The target is 7457_t:CDS:1 from Dentiscutata erythropus.

Target sequence: MTTLTFNDRVNTAVSIVTEQYPDAKLYESDAKATGGPTTDPDKINEMTVKFQNVNNSTVIIKEISPGKFGKPELVDAPLLEDVVIQWPMDLSRANQLKEAAGFKEPYTTVNLRNPLGPQKGNPLLIFGNGSSQFVFVDTVTGKVTTGN

Starting minibinder sequence: MTELQRGQAFSILIFLNEMGVNINGLTDEDVIRATAEALKQFSKKKQDRFAEVLRGLYSKELMDIFDRTLGR

Computed backbone of the complex, before any changes:
């Protein structure tokens, strides 16, 4: 069996959610390192995926084991922006770019989202270590930045 | 805090980072004031969307500060 990539998991979540909620659009994916801080993107699992739905509502789905998701949950509350995430980069490539830019510290979380800023930006893969520092990889340009 | 609220709170921090705010060590009041200040340059529609989300995350007292900072 082939190992599922981060993007394979997100796309699985999209498939499951849109079957039940045809108008739902991908908003955010948040995933955690299995077994603590890691430099190995293949250890980023435990994914939660959020979708902008109609009527100012949100659909949330959680990974219960690698590549398997629980039931979609409809929440009657909005997300901050109505955006569709399109991202041409997988996590392994983002990790390579992050390390090439000199950011080699272990991380515990990865977040895929579209930025909210004053100008339309590209989707980001955001590496977090639990509390203090984030490393941002622009999925289109490959630019790597930090949050300080 | 619910999973939705965690996502909303993270969105606020990333927004502040995009706006050039040092997000390390912010208190809830710091977050509220910085967010309101940053939102001054945005449309009323975007301000209203943020306010709706923030009222679900923060106390009435903090949201009074938010509203006052925006001039409402």
């Amino acid at each position: 069996m082939t190992t599922l990539t981060f993007n394979d998991r997100v796309n699985t979540a999209v498939s499951i959610v849109t079957e039940q909620y045809p108008d739902a659009k991908l908003y955010e994916s948040d995933a955690k390192a299995t077994g603590g801080p890691t430099t190995d993107p293949d250890k980023i699992n435990e994914m939660t995926v959020k979708f902008q739905n109609v009527n100012n509502s949100t659909v949330i789905i959680k990974e219960i084991s690698p590549g398997k998701f629980g039931k979609p949950e409809l929440v009657d509350a909005p997300l901050l922006e109505d955006v569709v995430i399109q991202w041409p980069m997988d996590l392994s490539r983002a990790n390579q770019l992050k390390e090439a830019a000199g950011f080699k510290e272990p991380y515990t979380t990865v977040n895929l989202r579209n930025p909210l800023g004053p100008q339309k930006g590209n989707p980001l893969l955001i590496f977090g270590n639990g509390s203090s520092q984030f490393v941002f990889v622009d999925t289109v340009t490959g630019k790597v930045t930090t949050g300080n | 805090m619910t999973e939705l609220q965690r996502g909303q709170a993270f969105s606020i921090l990333i927004f502040l980072n995009e706006m050039g705010v040092n997000i390390n060590g912010l208190t809830d009041e710091d977050v509220i004031r910085a967010t309101a200040e940053a939102l001054k340059q945005f449309s009323k529609k975007k301000q209203d969307r943020f306010a709706e989300v923030l009222r679900g995350l923060y106390s009435k007292e903090l949201m009074d500060i938010f509203d006052r900072t925006l001039g409402r």

However plausible they appear, the structures and binding effects described here are computed predictions, not measurements.

## Asn24Arg

Asn24, in a binder loop, only grazes the target's Ser132 and Asn148. Binding is evaluated for Asn24Arg, which is predicted to help. The arginine rests against target Ser132 and Gln133, probably because its longer side chain spans a gap that asparagine cannot. This variant becomes the running best.

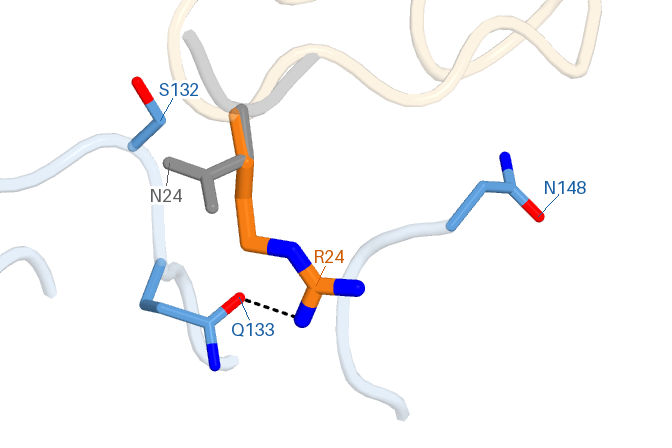
Asn24Arg, with the old side chain in gray, the new one in orange, and target Ser132, Gln133 and Asn148 in blue. Throughout, dashed lines are the polar contacts of just the one model drawn; some don't hold up in repeat predictions, and the text doesn't count them.

## Asn17Ser and Gly56Arg

Asn17, in the binder's first helix, hydrogen-bonds to target Asn148, while Gly56, in its third helix, has no steady contact. Asn17Ser with Gly56Arg is a predicted gain for binding. Ser17 lies against target Phe134 and Phe136, and Arg56 meets target Pro78 and hydrogen-bonds to the Asp76 backbone. Either set of contacts could be responsible, and both substitutions are carried forward.

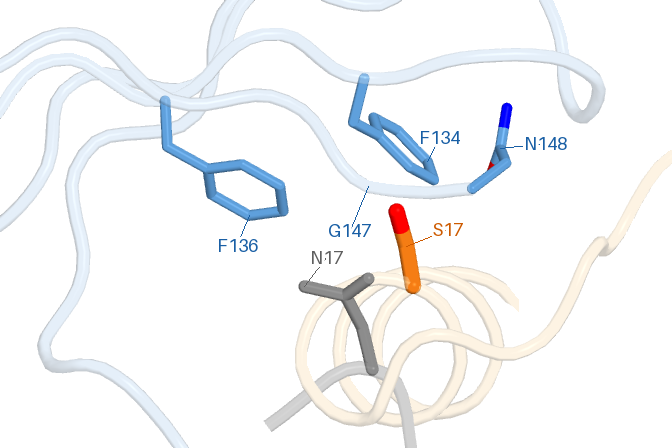
Asn17Ser beside target Phe134, Phe136, Gly147 and Asn148.

## Glu18Phe

Glu18, in the first helix, touches target Pro115, Leu116 and Phe136 and hydrogen-bonds to the backbone of Leu116 and Gly117. The Glu18Phe variant is expected to bind about as well as the running best, and is not kept. The ring contacts target Pro115, Gly117, Leu124 and Phe136, so nonpolar packing may compensate for the lost hydrogen bonds.

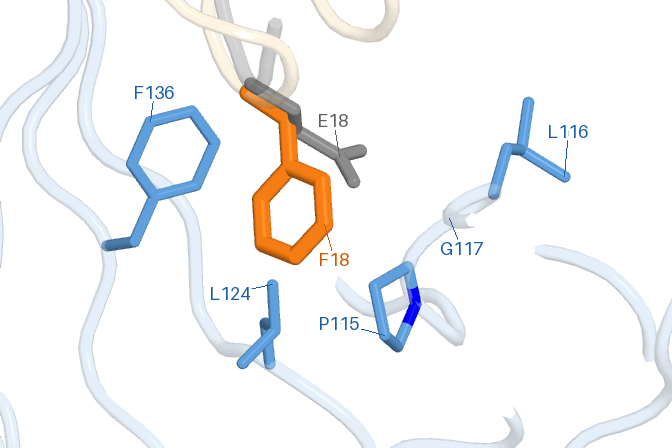
Glu18Phe among target Pro115, Leu116, Gly117, Leu124 and Phe136.

## Ser11Met

Ser11, midway along the first helix, hydrogen-bonds to target Arg113. When Ser11Met is evaluated, it hurts predicted binding. Methionine presses against target Tyr27, Arg113 and Leu116 but gives up the hydrogen bond, suggesting that a small polar group suits this site better than nonpolar bulk.

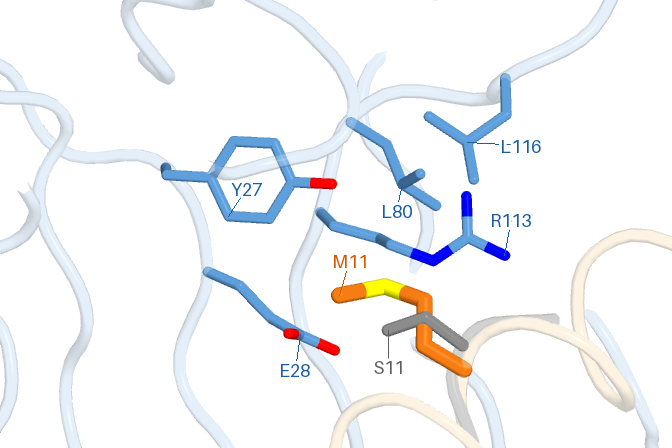
Ser11Met near target Tyr27, Arg113 and Leu116.

## Ile14Gly and Arg49Asp

Ile14 of the first helix sits against target Asn111, Ile126, Phe134 and Phe136. Arg49 of the third hydrogen-bonds to target Asn56 and the Leu79 backbone and touches Glu81. Ile14Gly with Arg49Asp is a loss for modelled binding. Both new residues scarcely reach the target. The cost could come from lost hydrophobic packing, a helix loosened by glycine, or a short acidic side chain near target Glu81.

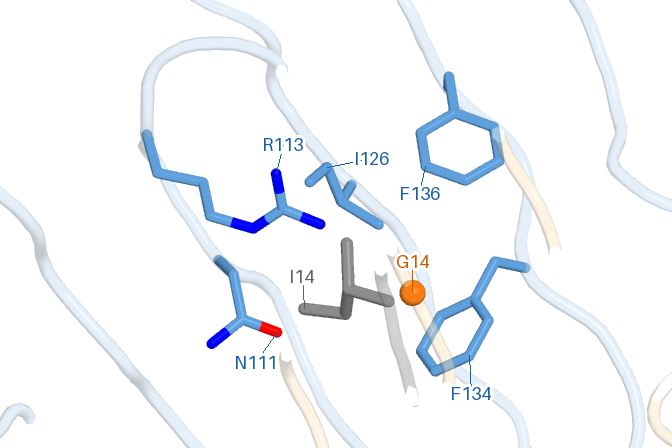
Ile14Gly facing target Asn111, Arg113, Ile126, Phe134 and Phe136.

## Gln8Asn and Ile23Val

Gln8, in the first helix, hydrogen-bonds to the backbone of target Pro78, and the binder's loop residue Ile23 contacts target Ser131, Ser132 and Phe134. The variant with Gln8Asn and Ile23Val is predicted to bind about as well, leaving the running best unchanged. Asn8 preserves the hydrogen bond, whereas Val23 only brushes its neighbours. The effects may both be small, or may cancel.

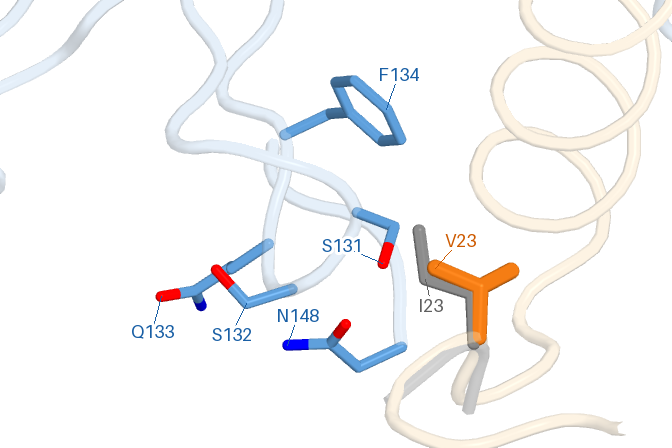
Ile23Val next to target Ser131, Ser132 and Phe134.

## Gln8Tyr and Phe15Thr

Gln8 bonds to the target's Pro78 backbone, and Phe15, two turns along the binder helix, leans on target Leu116. Evaluated together, Gln8Tyr and Phe15Thr hurt predicted binding severely. Both contacts survive, but the binder's Ile14 parts from target Ile126 and its Glu18 from target Leu116. A small, branched threonine may support this region poorly, although the bulky tyrosine could also be at fault.

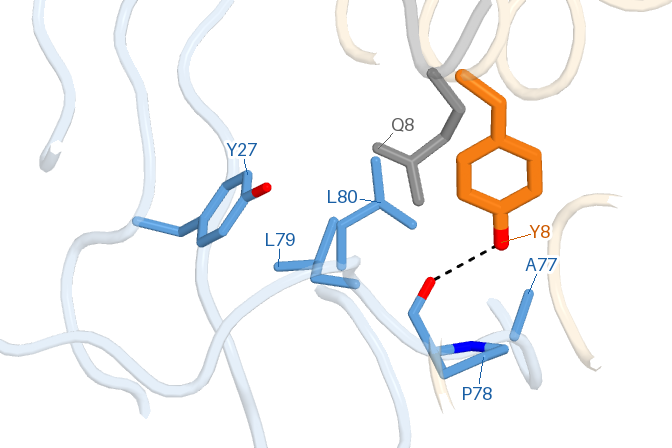
Gln8Tyr alongside target Tyr27 and Ala77 to Leu80.

## Arg24Asn

In the running best, the binder's Arg24 now only skims target Ser132. The reversion Arg24Asn is computed to be binding-neutral. Asparagine makes similarly faint contact with target Ser131 and Ser132, so the earlier advantage of arginine may depend on the surrounding sequence. The running best retains Arg24.

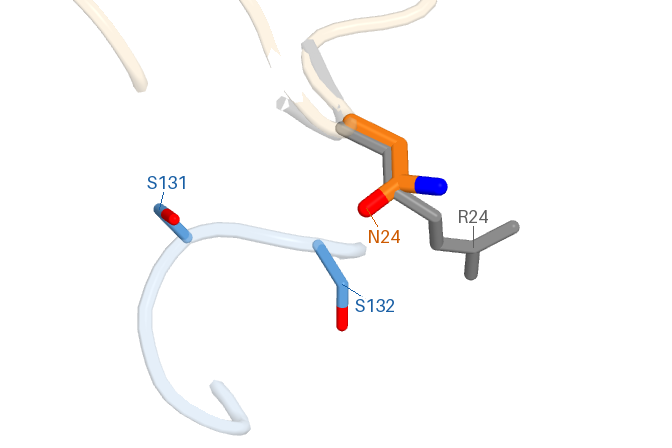
Arg24Asn beside target Ser131 and Ser132.

## Gln8Asn and Leu57Ile

The binder's Gln8 bonds to the target's Pro78 backbone, while Leu57, in the third helix, has no lasting target contact. The variant with Gln8Asn and Leu57Ile is predicted to bind better and becomes the running best. Asn8 keeps the bond and Ile57 stays off the interface, so their own contacts do not explain the gain. The helices may settle differently, since binder Leu4 exchanges target Lys50 for Thr58 and Ala77, and binder Phe15 reaches target Gly117.

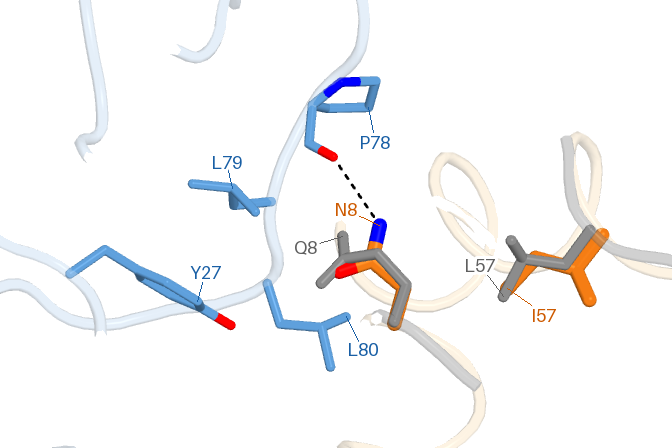
Gln8Asn and Leu57Ile, with target Tyr27, Pro78, Leu79 and Leu80.

## Phe50Leu and Glu52Asp

In the third helix, Phe50 rests on target Leu80, and Glu52 hydrogen-bonds to target Asn56 and touches Pro78. Binding is evaluated for Phe50Leu with Glu52Asp, a pair predicted to hurt it greatly. Leu50 still meets Leu80, but the shorter Asp52 loses its hydrogen bond and most of its contact with Pro78. Binder Asn8 also loses its bond to Pro78. Either substitution might loosen the hold on this target loop.

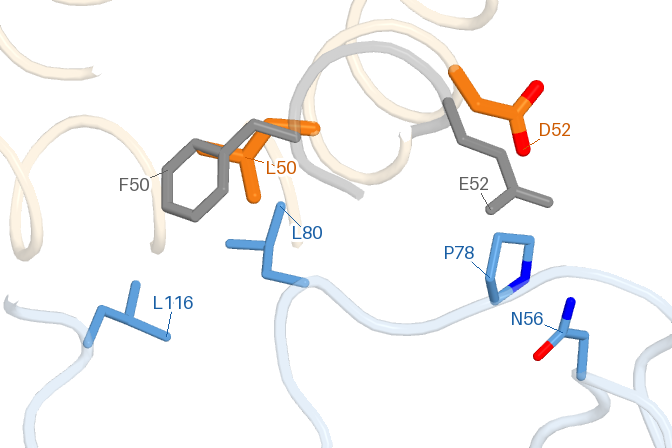
Phe50Leu and Glu52Asp near target Asn56, Pro78, Leu80 and Leu116.

## Lys46Leu

Lys46, in the third helix, forms a salt bridge with target Glu81 and a hydrogen bond to the Leu116 backbone. Lys46Leu is a large predicted loss for binding. Leucine touches target Glu81 and Gly117 but can make neither polar interaction. The lysine's charged tip probably matters because it can engage both target loops.

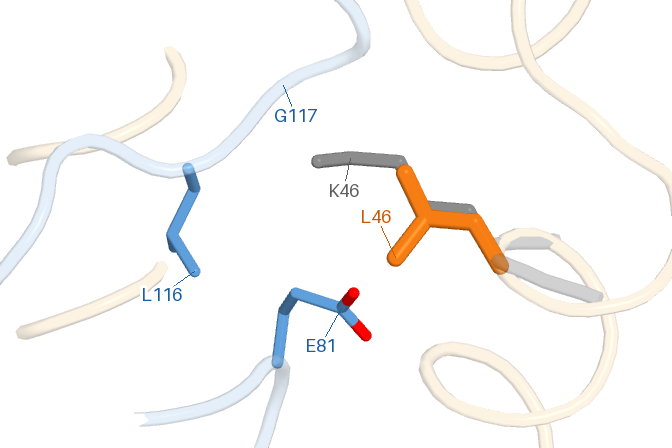
Lys46Leu with target Glu81, Leu116 and Gly117.

## Phe50Leu

The binder's Phe50, which contacts target Leu80, is now changed alone. The Phe50Leu variant is expected to bind far worse, so this substitution could by itself account for the earlier loss alongside Glu52Asp. Leucine still touches Leu80, yet binder Phe15 and Glu18 lose contacts around target Leu116 and Gly117. The aromatic ring may brace the binder so that its first helix meets that loop.

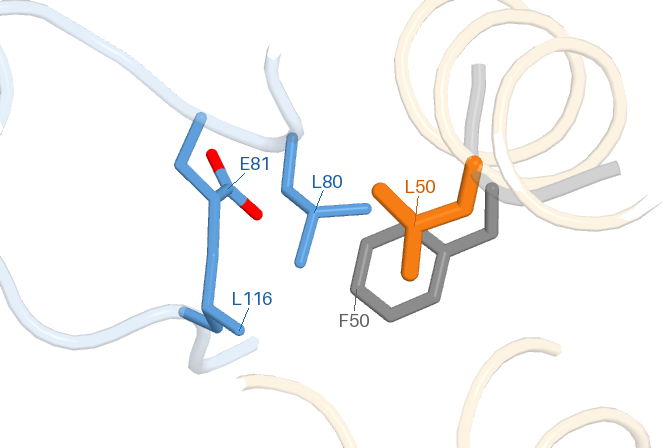
Phe50Leu near target Leu80, Glu81 and Leu116.

## Ser11Asn and Phe15Tyr

In the first helix, Ser11 hydrogen-bonds to target Arg113, and Phe15 lies on target Leu116 and Gly117. On evaluation, Ser11Asn with Phe15Tyr hurts modelled binding. Asn11 bonds to target Glu28 and Arg113, and Tyr15 to target Tyr27, but binder Glu18 pairs with Arg113 and loses much of its contact with the target's Pro115 to Gly117 loop. The added bonds may not repay that shift or the cost of burying polar groups.

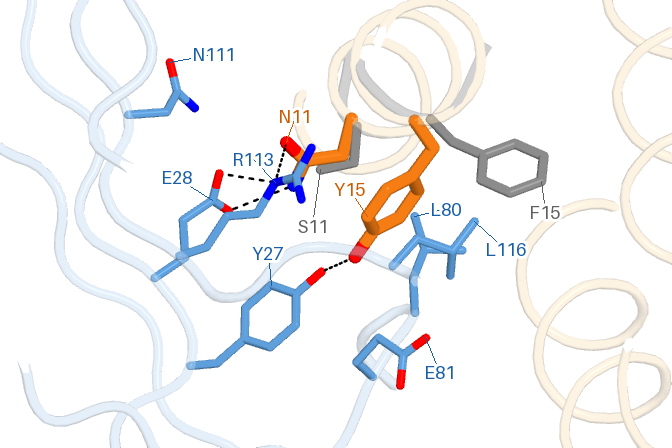
Ser11Asn and Phe15Tyr among target Tyr27, Glu28, Leu80, Arg113 and Leu116.

## Glu18Pro

The binder's Glu18 engages the target's Pro115 to Gly117 loop as well as Phe136. Glu18Pro is a predicted loss for binding. Proline keeps only the Phe136 contact and may also distort the helix. Because the tolerated phenylalanine still touches the loop, reach seems more important here than charge.

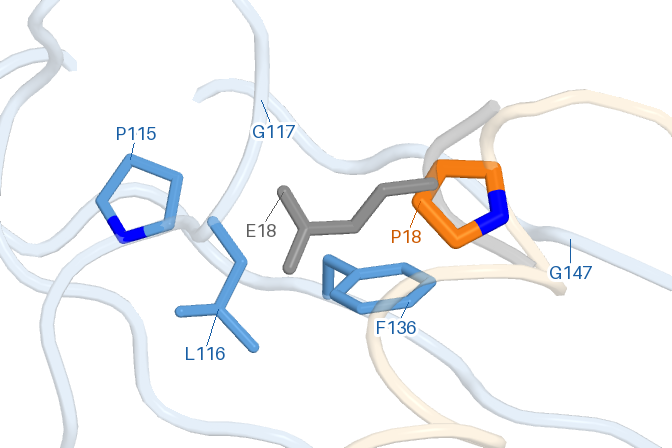
Glu18Pro beside target Pro115, Leu116, Gly117 and Phe136.

## Glu18Asp and Val53Ala

While Glu18 holds that same target loop, Val53 of the third helix nestles against target Pro78, Leu79 and Leu80. The variant with Glu18Asp and Val53Ala is computed to bind far worse. Asp18 retains its charge but contacts only target Phe136, and Ala53 hardly reaches Leu80. Shortening both side chains probably weakens two separate patches, though their shares cannot be distinguished.

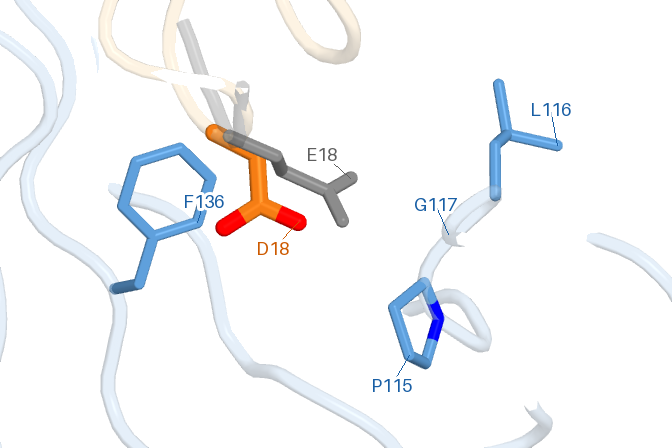
Glu18Asp with target Pro115, Leu116, Gly117 and Phe136.

## Ile14Trp and Val21Thr

The binder's Ile14 sits on target Ile126 and Phe134, while its loop residue Val21 grazes target Asn148. Binding is evaluated for Ile14Trp with Val21Thr, which is predicted to hurt it badly. Thr21 remains peripheral, and Trp14 spreads over target Asn111, Arg113, Ile126, Phe134 and Phe136. Binder Leu4 and Glu18 each lose a contact, so the large ring may displace the helix, although threonine could also contribute.

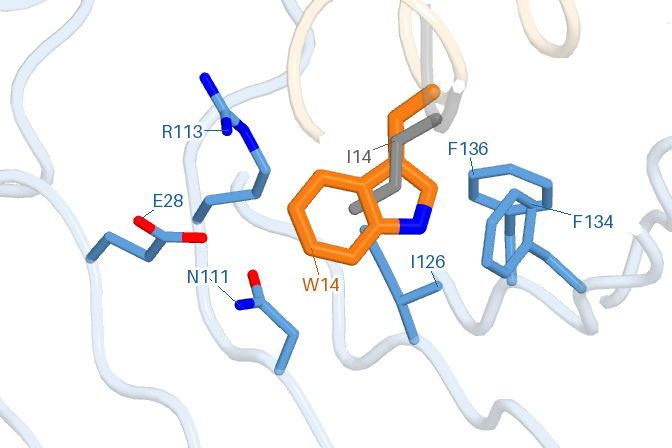
Ile14Trp facing target Asn111, Arg113, Ile126, Phe134 and Phe136.

## Met19Leu

Met19, at the end of the first helix, touches target Gly117. Met19Leu is a loss for computed binding. Leucine contacts target Pro118 instead, while binder Phe15 separates from target Gly117 and binder Glu18 stops packing against target Leu116. Flexible, unbranched methionine may accommodate this loop more easily.

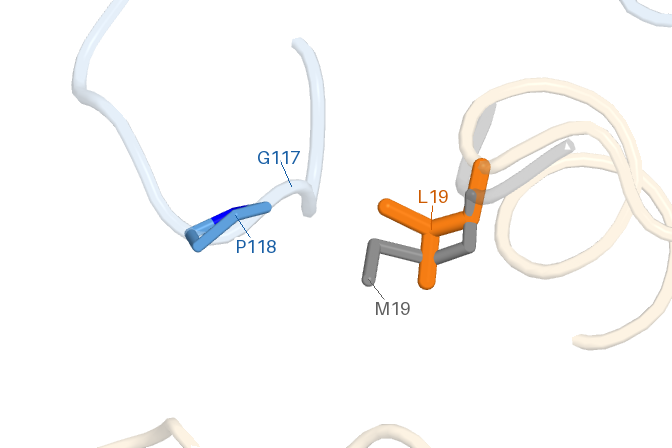
Met19Leu next to target Gly117 and Pro118.

## Ser17Phe and Gly20Thr

The binder's Ser17 lies against target Phe134 and Phe136, and Gly20, in the following loop, brushes target Asn148. The variant with Ser17Phe and Gly20Thr is predicted to bind worse. Phe17 adds contacts with target Gln133, Thr146 and Gly147, but Thr20 gains none and binder Ile14 loses target Ile126. The ring may crowd the interface, or the loop may need glycine's flexibility.

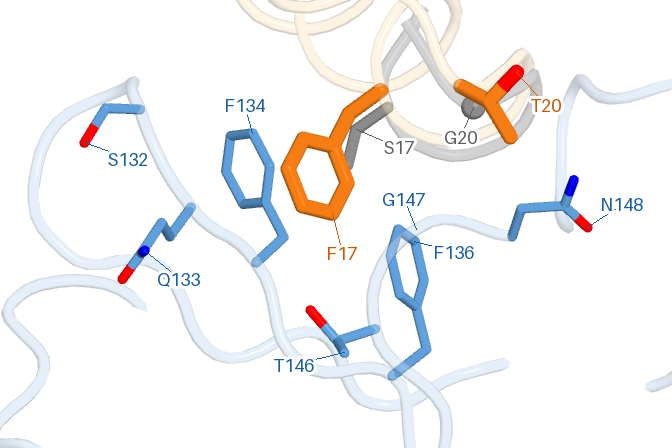
Ser17Phe and Gly20Thr near target Gln133, Phe134, Phe136 and Thr146 to Asn148.

## Phe42Tyr and Arg49Lys

Phe42, in a binder loop, contacts target Gly117 and Pro118. Binder Arg49 bonds to target Asn56 and the Leu79 backbone and rests on Leu80. Evaluated together, Phe42Tyr and Arg49Lys neither help nor hurt predicted binding, and are not adopted. Tyr42 keeps the Gly117 contact, and Lys49 those with Asn56 and Leu80, so these conservative changes apparently preserve enough of the original chemistry.

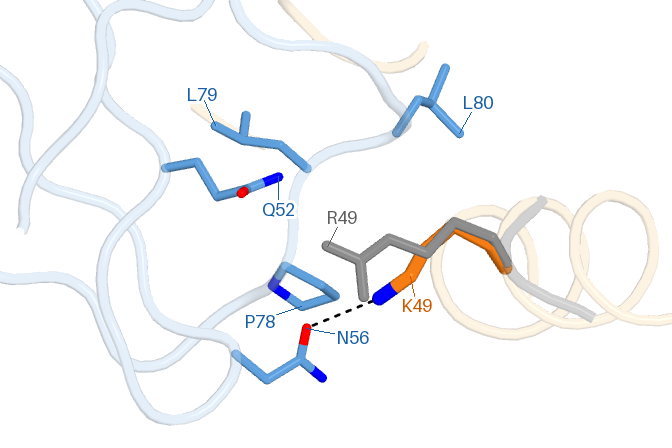
Arg49Lys beside target Asn56, Pro78, Leu79 and Leu80.

## The final design and the target's preferences

The overall best design carries Gln8Asn, Asn17Ser, Asn24Arg, Gly56Arg and Leu57Ile. It is predicted to bind far better than the starting design, with a confidently modelled interface.

Final sequence: MTELQRGNAFSILIFLSEMGVNIRGLTDEDVIRATAEALKQFSKKKQDRFAEVLRRIYSKELMDIFDRTLGR

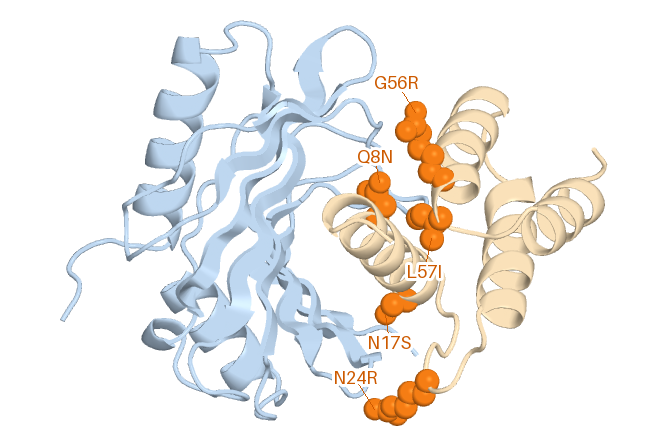
The final complex, with the target in pale blue, the binder in pale orange and the substituted side chains as orange spheres.

Against the target's strands, the predictions favor a first helix with hydrophobic residues at positions 4, 10 and 14, the last of moderate size, and small serines at 11 and 17. At the target's Pro115 to Pro118 loop, they favor binder Phe15, a flexible Met19, an aromatic residue at 42, and a side chain at 18 long enough to reach the loop, whether glutamate or phenylalanine.

Along the target's Asp76 to Glu81 loop, the clearest predicted needs are the binder's charged Lys46 and aromatic Phe50. Evidence from paired substitutions also supports an amide at 8, a basic residue at 49, valine at 53 and arginine at 56.

The predictions argue against leucine at binder positions 19, 46 or 50, methionine at 11 and proline at 18. Less directly, they disfavor very small or very large residues at 14 and shortened side chains at 18 and 53. Overall, they favor keeping both target loops engaged over adding local contacts that disturb neighbouring ones.